Interviewer: What is the target?

Designer: It is the nucleoid-associated protein CMG00_01765 from a Marinimicrobia bacterium, or possibly one domain of it. The binder is a nanobody. The structures and effects we discuss come from a predictive model, with no binding measurements behind them.

Interviewer: The target's sequence is: MFPKGGNMSKLLKQAQSMKNEMDKAKEELGNLEVETKSSSGMIIVVSNGHKEIKSIKIDKSLLEEDKDFIEDAIIVAINSSNKNVDLQVEKKMSSITGGIMPGIPGF

The starting nanobody is: QVQLVESGGGLVQPGRSLRLSCAASGYNISKKITAWYRQAPGKQRELVASISPRGNTLYADSVKGRFTISRDNGKNTVYLQMNSLKPEDTAVYYCNVGRTSYWGQGTQVTVSS

Backbone model:
């Protein structure tokens, strides 16, 4: 039923190595910094790979608007930052898997 | 009493355009923020675009470059021009003036092949 020999053992070692790399990458997401400029550059958000916001910088021209518009601009900026973090995390994890599952060696 | 009437929705093919209108009565739209929101089935209502009393505009990333919010203060009406429509734009669209808790029935936009 199960294949004998080195091909199965090699597949298991490759799978474990990929899992270890993915676990390490997830741990390191806290060091990934993602800068997002949103609301026509009026808001800059810096976040890490866990979506922890490190800073928000607001241009002075935005502060001339009413509270409600400023709040909407912040919502847009945070949502944009979260989307960019998701993309960067996806790229990091995809580079570990090569964008697809590892192929089965041999034929 | 404040009344908001959304109109202009419909069923369209991808890549087509629609123009939504929000006619307000009992309220001066030039004095307050006006925004369009949308709600797709099973999802929370989300901000699409805002226009401030100063006339400055703001867009969600998903619609930036395709949608344009505008207003006609003489008609007390807010518009959303929706170009290059995609299936993910399918939702009920609502307008809101001044961040009130009152919501109308909205207008359905369906983008389907």
């Amino acid at each position: 039923m199960f294949p004998k020999g080195g091909n199965m053992s090699k597949l298991l070692k490759q799978a474990q190595s990929m899992k270890n790399e993915m676990d390490k990458a997830k741990e390191e997401l806290g060091n990934l910094e993602v800068e997002t400029k949103s609301s026509s550059g009026m808001i800059i958000v810096v976040s890490n790979g866990h979506k922890e916001i490190k800073s928000i910088k607001i241009d002075k021209s935005l502060l001339e608007e009413d509270k409600d518009f400023i709040e909407d601009a912040i919502i847009v900026a945070i949502n944009s930052s979260n989307k960019n973090v998701d993309l960067q995390v996806e790229k990091k994890m995809s580079s570990i898997t090569g964008g697809i599952m590892p192929g089965i060696p041999g034929f | 009493q404040v009344q908001l009437v959304e109109s202009g929705g419909g069923l369209v093919q991808p890549g087509r355009s629609l123009r939504l209108s929000c006619a307000a009565s009992g309220y001066n739209i030039s004095k307050k923020i006006t925004a369009w929101y949308r709600q797709a089935p099973g999802k929370q209502r989300e901000l699409v675009a805002s226009i401030s009393p100063r006339g400055n505009t703001l867009y969600a990333d998903s619609v930036k470059g395709r949608f344009t919010i505008s207003r006609d203060n003489g008609k007390n009406t807010v518009y959303l021009q929706m170009n290059s429509l995609k299936p993910e734009d399918t939702a009920v669209y609502y307008c809101n003036v001044g961040r009130t808790s009152y919501w109308g029935q909205g207008t359905q936009v369906t983008v389907s092949s």

Where do they meet?

Designer: Mostly along an acidic helix and its neighboring loop. The target offers Glu64, Glu65, Asp66, Asp68, Glu71 and Asp72, alongside nonpolar Met42, Phe69, Ala73 and Val76. The nanobody approaches mainly with CDR2, helped by CDR1, CDR3 and the framework. Numbering is sequential along each chain, rather than by an antibody scheme.

Interviewer: Swaps are always in the nanobody, and the residues they touch are the target's. We begin with serine in place of Pro53, which grazes Asp66, and leucine in place of Asn56, which hydrogen-bonds to Glu65 and touches Phe69. What happens?

Designer: The pair is predicted to boost binding and becomes the running best. Ser53 hydrogen-bonds to Asp66, using a backbone donor that proline lacks. Leu56 gives up its hydrogen bond but reaches Met42. Either could be responsible.

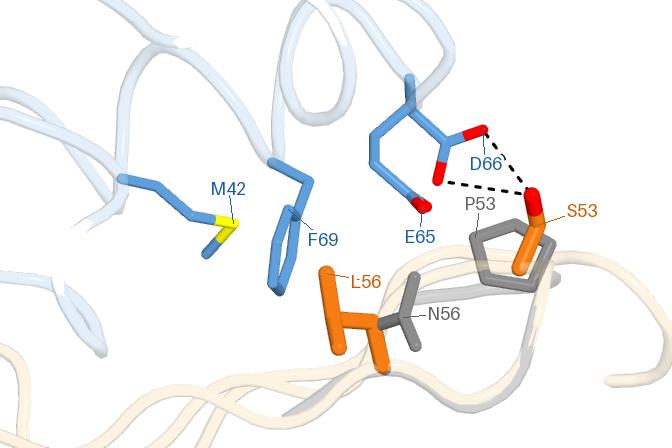
Serine in place of Pro53 and leucine in place of Asn56, near Met42, Glu65, Asp66 and Phe69, with old side chains gray, new ones orange and target residues blue. Here and below, any dashes link polar atoms that lie close in one sampled model; some don't hold up in repeat predictions, and the text doesn't count them.

Interviewer: Now asparagine in place of Arg54 and tyrosine in place of Leu58. The arginine forms a salt bridge with Glu64, and the leucine nestles among Ser39, Phe69, Asp72, Ala73 and Val76.

Designer: That is a large predicted loss, so both are dropped. The complex cannot be placed reliably, leaving no contacts to read. Lost charge or an oversized ring could be the cause.

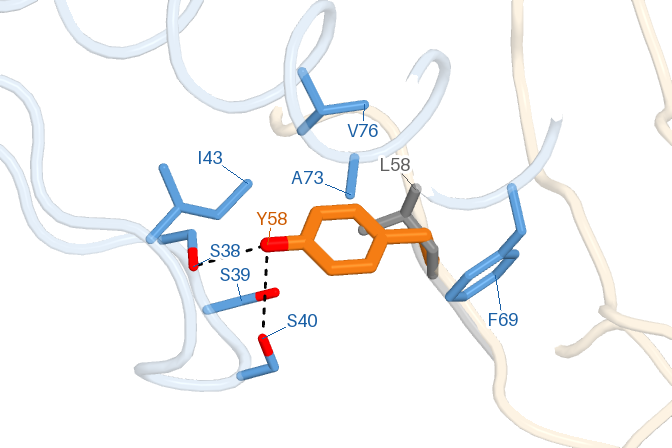
Tyrosine in place of Leu58, near the target's Ser39, Phe69, Ala73 and Val76.

Interviewer: What about glutamine in place of Leu58, alone in that same patch?

Designer: It is strongly disfavored by the calculation and is discarded. Gln58 hydrogen-bonds to the backbone of Phe69 and Ala73 but leaves Ser39 and Val76, while the nanobody's Ser50 loses Phe69 and Asp72. A polar amide seems a poor match for this greasy surface.

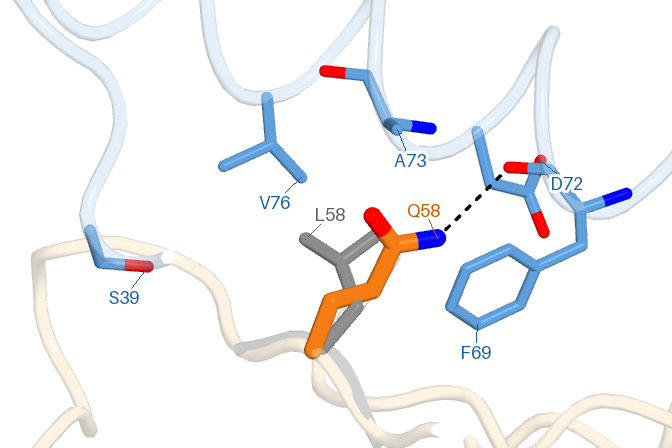
Glutamine in place of Leu58, near the target's Phe69, Asp72, Ala73 and Val76.

Interviewer: Next, asparagine in place of Leu58, with serine in place of Tyr59, which only brushes Val76?

Designer: They are predicted to diminish binding sharply, and Leu58 and Tyr59 stay. Asn58 hydrogen-bonds to the Asp72 backbone and loses Ser39, while Ser59 remains peripheral. Polarity at 58 may again be the trouble, though the swaps can't be separated.

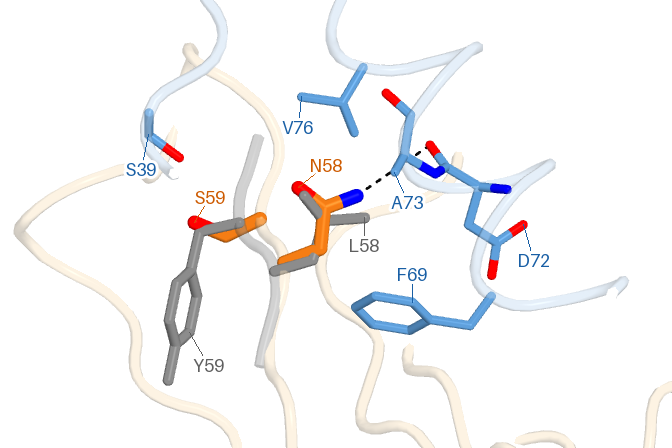
Asparagine in place of Leu58 and serine in place of Tyr59, near the target's Phe69, Asp72 and Val76.

Interviewer: Consider lysine in place of Arg54, the partner of Glu64, and isoleucine in place of Arg99. That CDR3 arginine touches Asp68 and forms a salt bridge with Asp72.

Designer: The predicted loss is large, and neither is kept. Lys54 still reaches the Glu64 backbone and Ile99 still meets Asp68, but both salt bridges disappear. That plausibly matters against so acidic a surface.

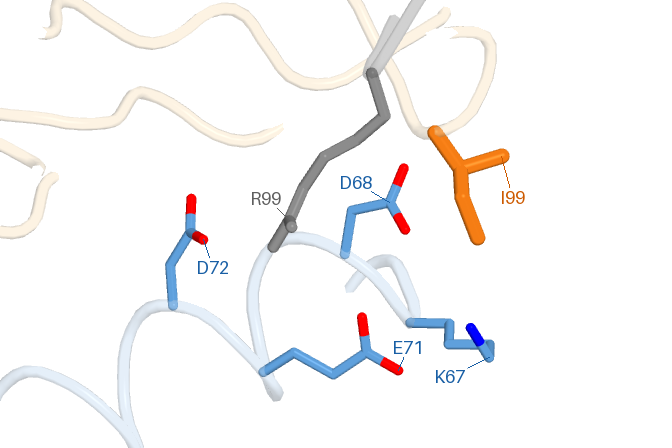
Isoleucine in place of Arg99, near the target's Asp68, Glu71 and Asp72.

Interviewer: And tyrosine in place of Arg54, phenylalanine in place of Leu58 and alanine in place of Arg99, covering both salt bridges and the nonpolar patch?

Designer: The calculation heavily disfavors this round and finds no dependable arrangement, so the running best stands. Removing positive charge while adding bulk offers several possible causes.

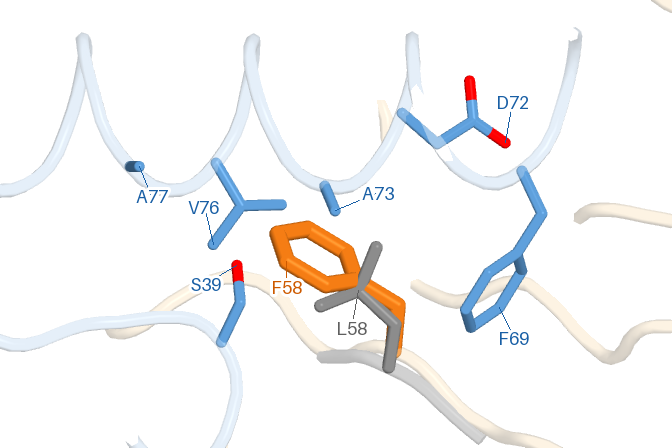
Phenylalanine in place of Leu58, with the variant laid onto the earlier design's pose near the target's Phe69, Ala73 and Val76.

Interviewer: How about asparagine in place of Ser53, which bonds to Asp66, and histidine in place of Arg99, which pairs with Asp72?

Designer: Predicted binding is about unchanged, and neither is adopted. Asn53 only skims Glu65 and Asp66, while His99 hydrogen-bonds to Glu71, Asp72 and the Asp68 backbone. A hydrogen-bond donor may be able to stand in for arginine here.

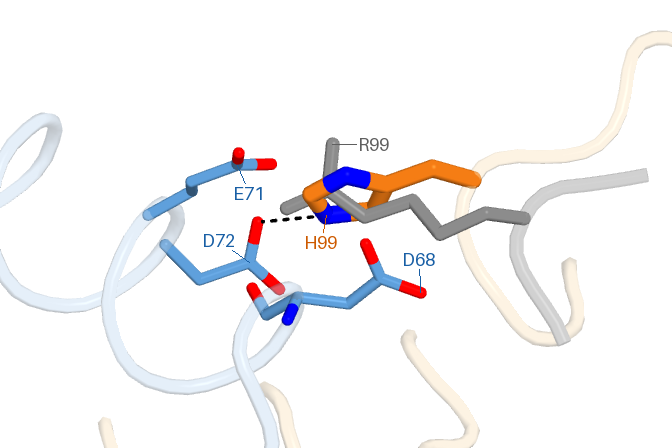
Histidine in place of Arg99, near the target's Asp68, Glu71 and Asp72.

Interviewer: Then aspartate in place of Leu56, which lies against Met42, Glu65 and Phe69, plus tyrosine in place of Gly98, which has no lasting contact?

Designer: These are set aside after a steep predicted loss. Tyr98 reaches Asp68, but Asp56 loses Met42 and brings negative charge close to Glu65. Repulsion is a likely contributor, and the tyrosine may be too.

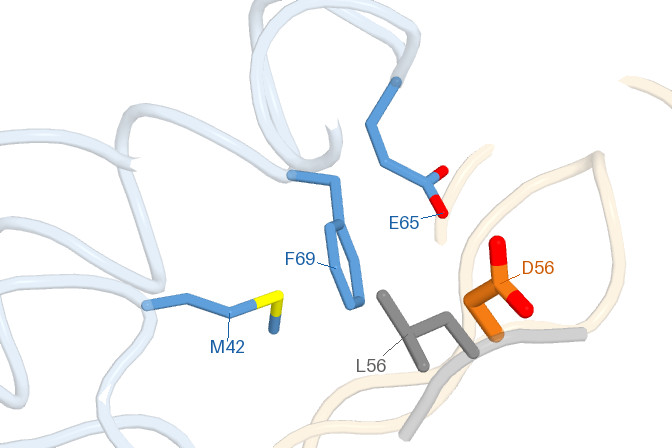
Aspartate in place of Leu56, near the target's Met42, Glu65 and Phe69.

Interviewer: This round has alanine in place of Thr34, which makes no steady contact, asparagine in place of Leu56 beside Met42, and isoleucine in place of Leu58 in the nonpolar patch.

Designer: The calculation rates it about even, so the running best holds. Ala34 stays clear of the target, Asn56 trades Met42 for a hydrogen bond to Glu65, and Ile58 keeps just Phe69 and Ala73. The nanobody's Ser53 loses its backbone bond to Asp66. The changes may be mild, or may cancel.

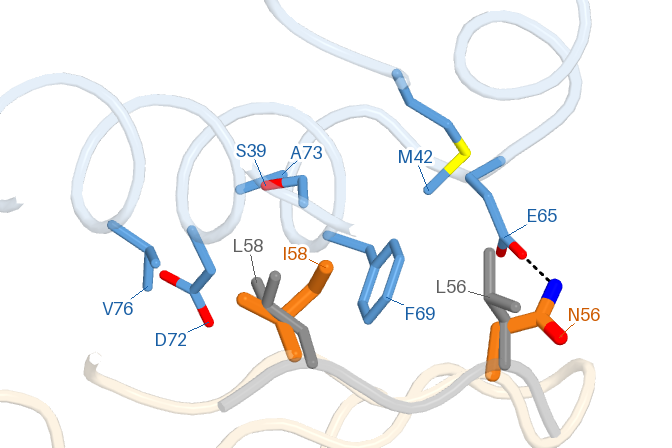
Asparagine in place of Leu56 and isoleucine in place of Leu58, near the target's Met42, Glu65, Phe69 and Ala73.

Interviewer: And isoleucine in place of Leu58 by itself, in the stretch from Ser39 to Val76?

Designer: There is no real predicted change, and leucine remains. Ile58 touches Phe69, Asp72 and Ala73, but not Ser39 or Val76. Aliphatic character seems to count for more than exact shape.

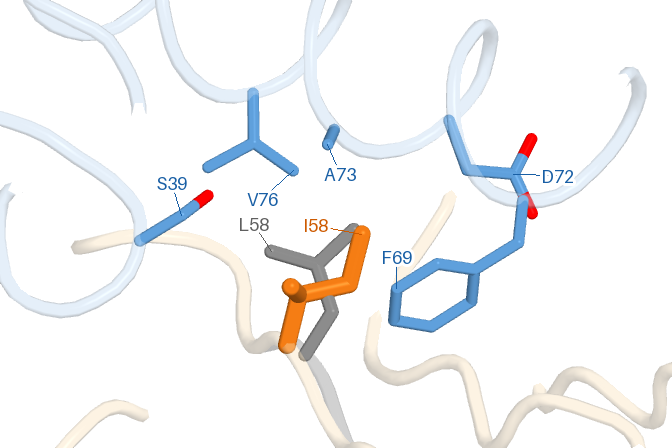
Isoleucine in place of Leu58, near the target's Phe69, Asp72 and Ala73.

Interviewer: Over in CDR1, what does threonine do in place of Ile33, which rests against Asp68 and Phe69?

Designer: It is favored by the calculation and joins the running best. Thr33 keeps those contacts and adds hydrogen bonds to Asp66 and the Phe69 backbone. The nanobody's Arg99 also gains a salt bridge with Asp68. Threonine probably suits this polar edge because it is branched like isoleucine but carries a hydroxyl.

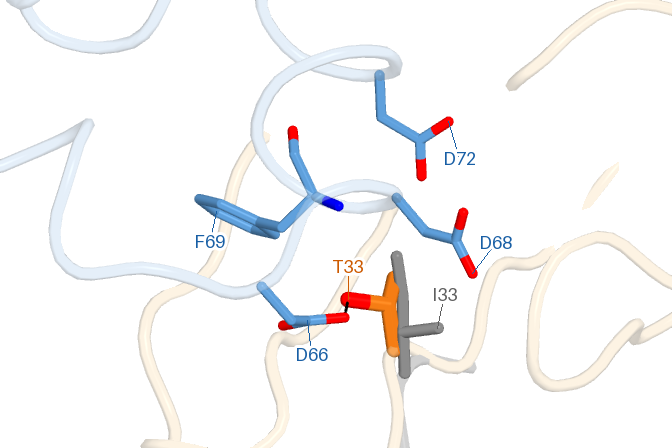
Threonine in place of Ile33, near the target's Asp66, Asp68 and Phe69.

Interviewer: Take methionine in place of Ser52, which hydrogen-bonds to Glu65 and touches Phe69, with asparagine in place of Thr57, at the fringe of Phe69.

Designer: Together they are predicted to diminish binding greatly, so neither carries forward. Asn57 stays marginal. Met52 touches Asp66 and Phe69 but loses the Glu65 bond, and the nanobody's Ser53 and Arg54 lose contacts too. The longer side chain may displace the loop.

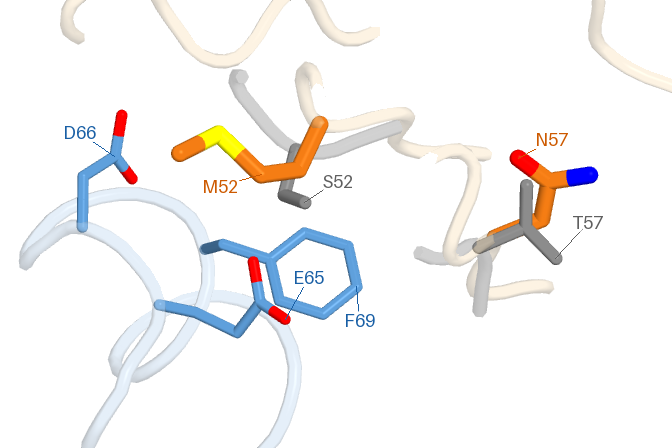
Methionine in place of Ser52 and asparagine in place of Thr57, near the target's Glu65, Asp66 and Phe69.

Interviewer: What about alanine in place of Thr34, valine in place of Leu58 and lysine in place of Arg99? The threonine has no steady partner, the leucine covers Phe69, Asp72, Ala73 and Val76, and the arginine bridges to Asp68, Glu71 and Asp72.

Designer: That gives a predicted gain and a new running best. Val58 meets Ser39, Phe69, Ala73 and Val76, Lys99 keeps salt bridges to Glu71 and Asp72, and Ala34 stays out of contact. The nanobody's Asp61 settles against Ser80, although Ser53 loses its bonds to Asp66 and Thr33 its backbone bond there. The contacts don't clearly explain the gain, and no single swap can claim it.

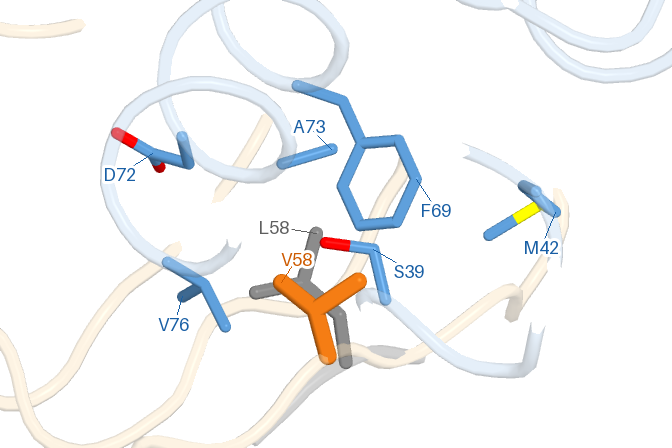
Valine in place of Leu58, near the target's Ser39, Phe69, Ala73 and Val76.

Interviewer: Now lysine in place of Thr33, which bonds to Asp66 and the Phe69 backbone, and arginine in place of Ser52, which bonds to Glu65?

Designer: The calculation strongly disfavors them, and both are dropped. Lys33 forms a salt bridge with Asp72 and Arg52 with Glu65, but the threonine's hydrogen bonds vanish. The nanobody's Arg54 loses its bridge to Glu64, and Leu56 leaves Glu65. Long side chains probably crowd these spots despite their complementary charge.

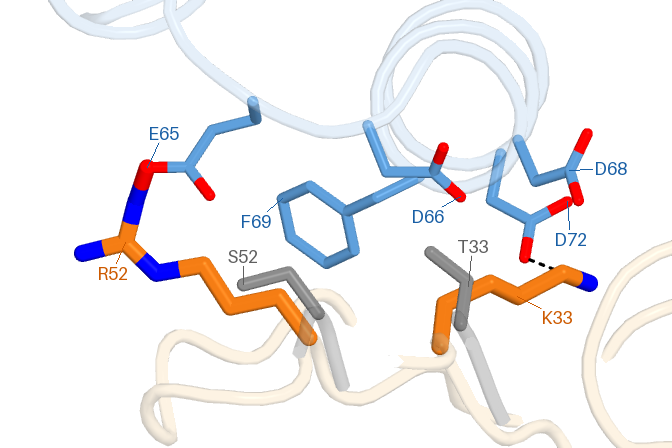
Lysine in place of Thr33 and arginine in place of Ser52, near the target's Glu65, Asp66, Phe69 and Asp72.

Interviewer: Next is tyrosine in place of Ser50, which touches Phe69 and hydrogen-bonds to Asp72, with phenylalanine in place of Tyr59, on the edge of Val76.

Designer: A large predicted loss rules them out. The model cannot settle on how the proteins meet. My guess is that a ring has too little room at 50.

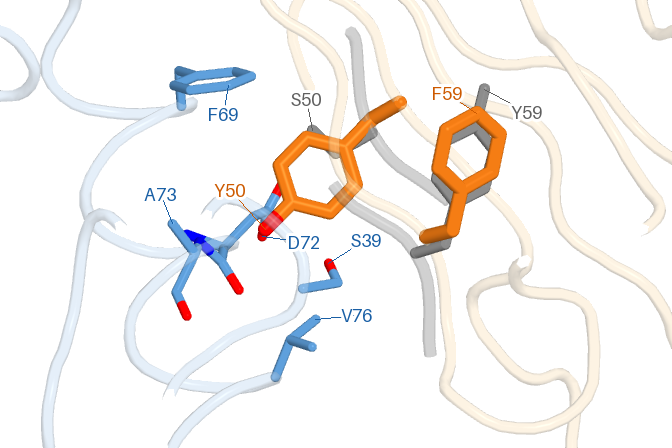
Tyrosine in place of Ser50 and phenylalanine in place of Tyr59, near the target's Phe69, Asp72 and Val76.

Interviewer: And lysine in place of Arg54, now bridging to Glu64 and Glu65, with asparagine in place of Leu56, still against Met42, Glu65 and Phe69?

Designer: The prediction is essentially level, so the running best is unchanged. Lys54 holds only the Glu64 backbone, Asn56 hydrogen-bonds to Glu65, and the nanobody's Val58 gains Asp72. The salt bridges at 54 look dispensable here, which hints that isoleucine at 99 drove the earlier loss involving Lys54.

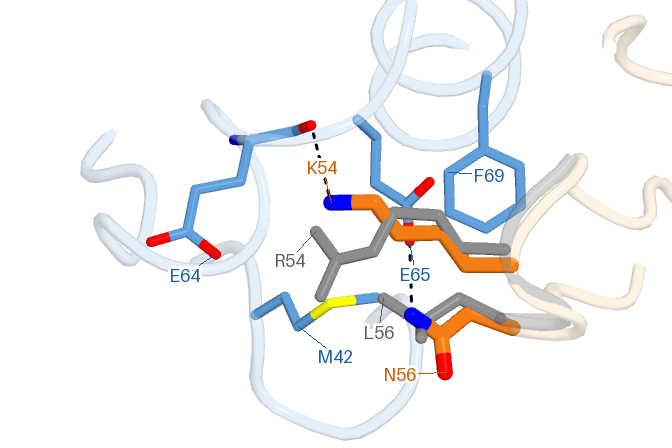
Lysine in place of Arg54 and asparagine in place of Leu56, near the target's Met42, Glu64, Glu65 and Phe69.

Interviewer: How do asparagine in place of Ser50, the partner of Asp72, and tyrosine in place of Gly98, just grazing Asp68, fare?

Designer: They are predicted to diminish binding markedly and aren't retained. Asn50 keeps the Asp72 bond and Tyr98 leans on Asp68. However, the nanobody's Thr33 loses Asp68 and its bond to the Phe69 backbone, and Leu47 leaves the target's Ile75. Extra bulk at either position could shift the fit.

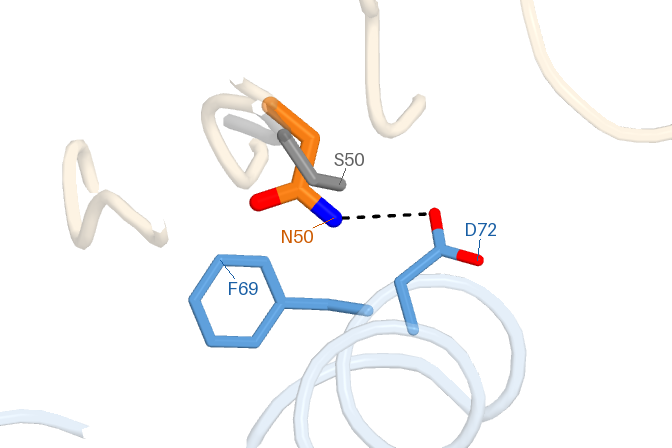
Asparagine in place of Ser50, near the target's Phe69 and Asp72.

Interviewer: What of leucine in place of Ser50, beside Phe69 and Asp72, and tryptophan in place of Tyr59, by Val76?

Designer: Both are rejected on a heavy predicted loss. Leu50 keeps those neighbors but cannot hydrogen-bond to Asp72, and Trp59 stays peripheral. The nanobody's Leu47 loses Ile75 and Val58 loses Ala73, suggesting the surfaces are nudged apart.

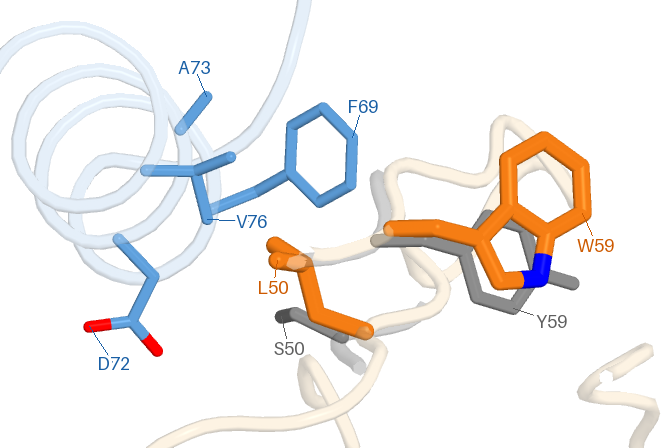
Leucine in place of Ser50 and tryptophan in place of Tyr59, near the target's Phe69, Asp72, Ala73 and Val76.

Interviewer: Then isoleucine in place of Thr33, aspartate in place of Ser50 and threonine in place of Ile51? The first two old residues bond to Asp66 and Asp72 respectively, and the third scarcely reaches Phe69.

Designer: The set is strongly disfavored by the calculation and left behind. Ile33 forfeits the hydrogen bonds, Asp50 puts like charge beside Asp72, and Thr51 stays marginal. The nanobody's Lys99 also loses Glu71. Undoing a favored swap and adding repulsion probably both contribute.

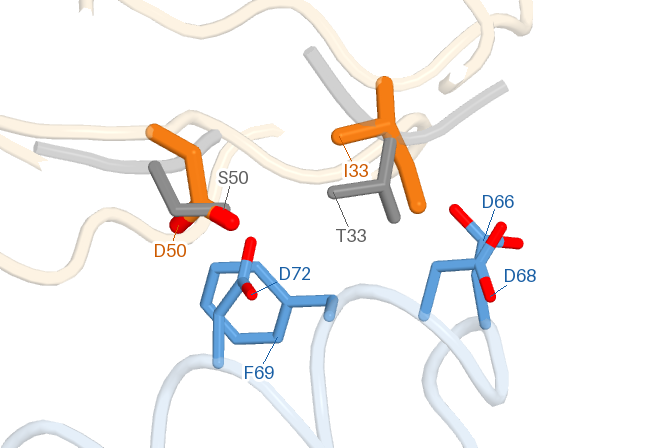
Isoleucine in place of Thr33 and aspartate in place of Ser50, near the target's Asp66, Asp68, Phe69 and Asp72.

Interviewer: Which design comes out best overall?

Designer: The one with Thr33, Ala34, Ser53, Leu56, Val58 and Lys99. It shows a large predicted gain over the start, and its interface is confidently modelled.

Its sequence is: QVQLVESGGGLVQPGRSLRLSCAASGYNISKKTAAWYRQAPGKQRELVASISSRGLTVYADSVKGRFTISRDNGKNTVYLQMNSLKPEDTAVYYCNVGKTSYWGQGTQVTVSS

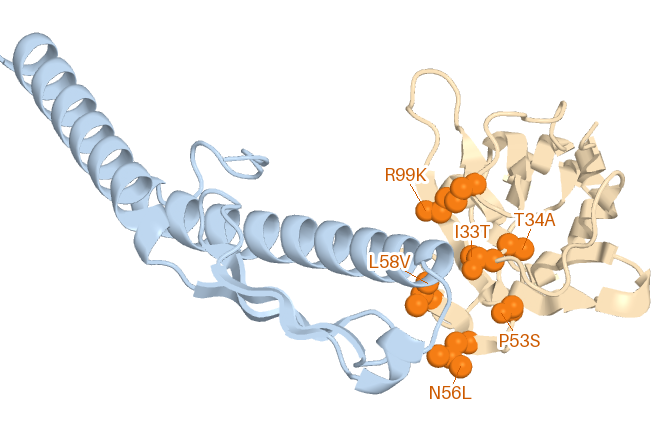
The whole final complex, with the target pale blue, the binder pale orange and side chains that differ from the start as orange spheres.

Interviewer: So what does this target want from a binder?

Designer: The predictions favor small hydroxyl side chains around the target's Phe69: Thr33 bonding to Asp66, Ser50 to Asp72 and Ser52 to Glu65. They favor an aliphatic residue at 58, against Phe69, Ala73 and Val76, and leucine or asparagine at 56. Facing the acids, arginine or lysine suits 54 and 99, with histidine also tolerated at 99. The framework's Leu47 and Asp61 complete the interface at the target's Ile75 and Ser80.

They disfavor glutamine at 58. With less certainty, since these swaps come in combinations, they also argue against asparagine or rings at 58, larger residues at 50, 52 or 98, lysine at 33, nonpolar residues at 99, and aspartate at 50 or 56. Even on this acidic surface, positive charge appears useful only where it fits.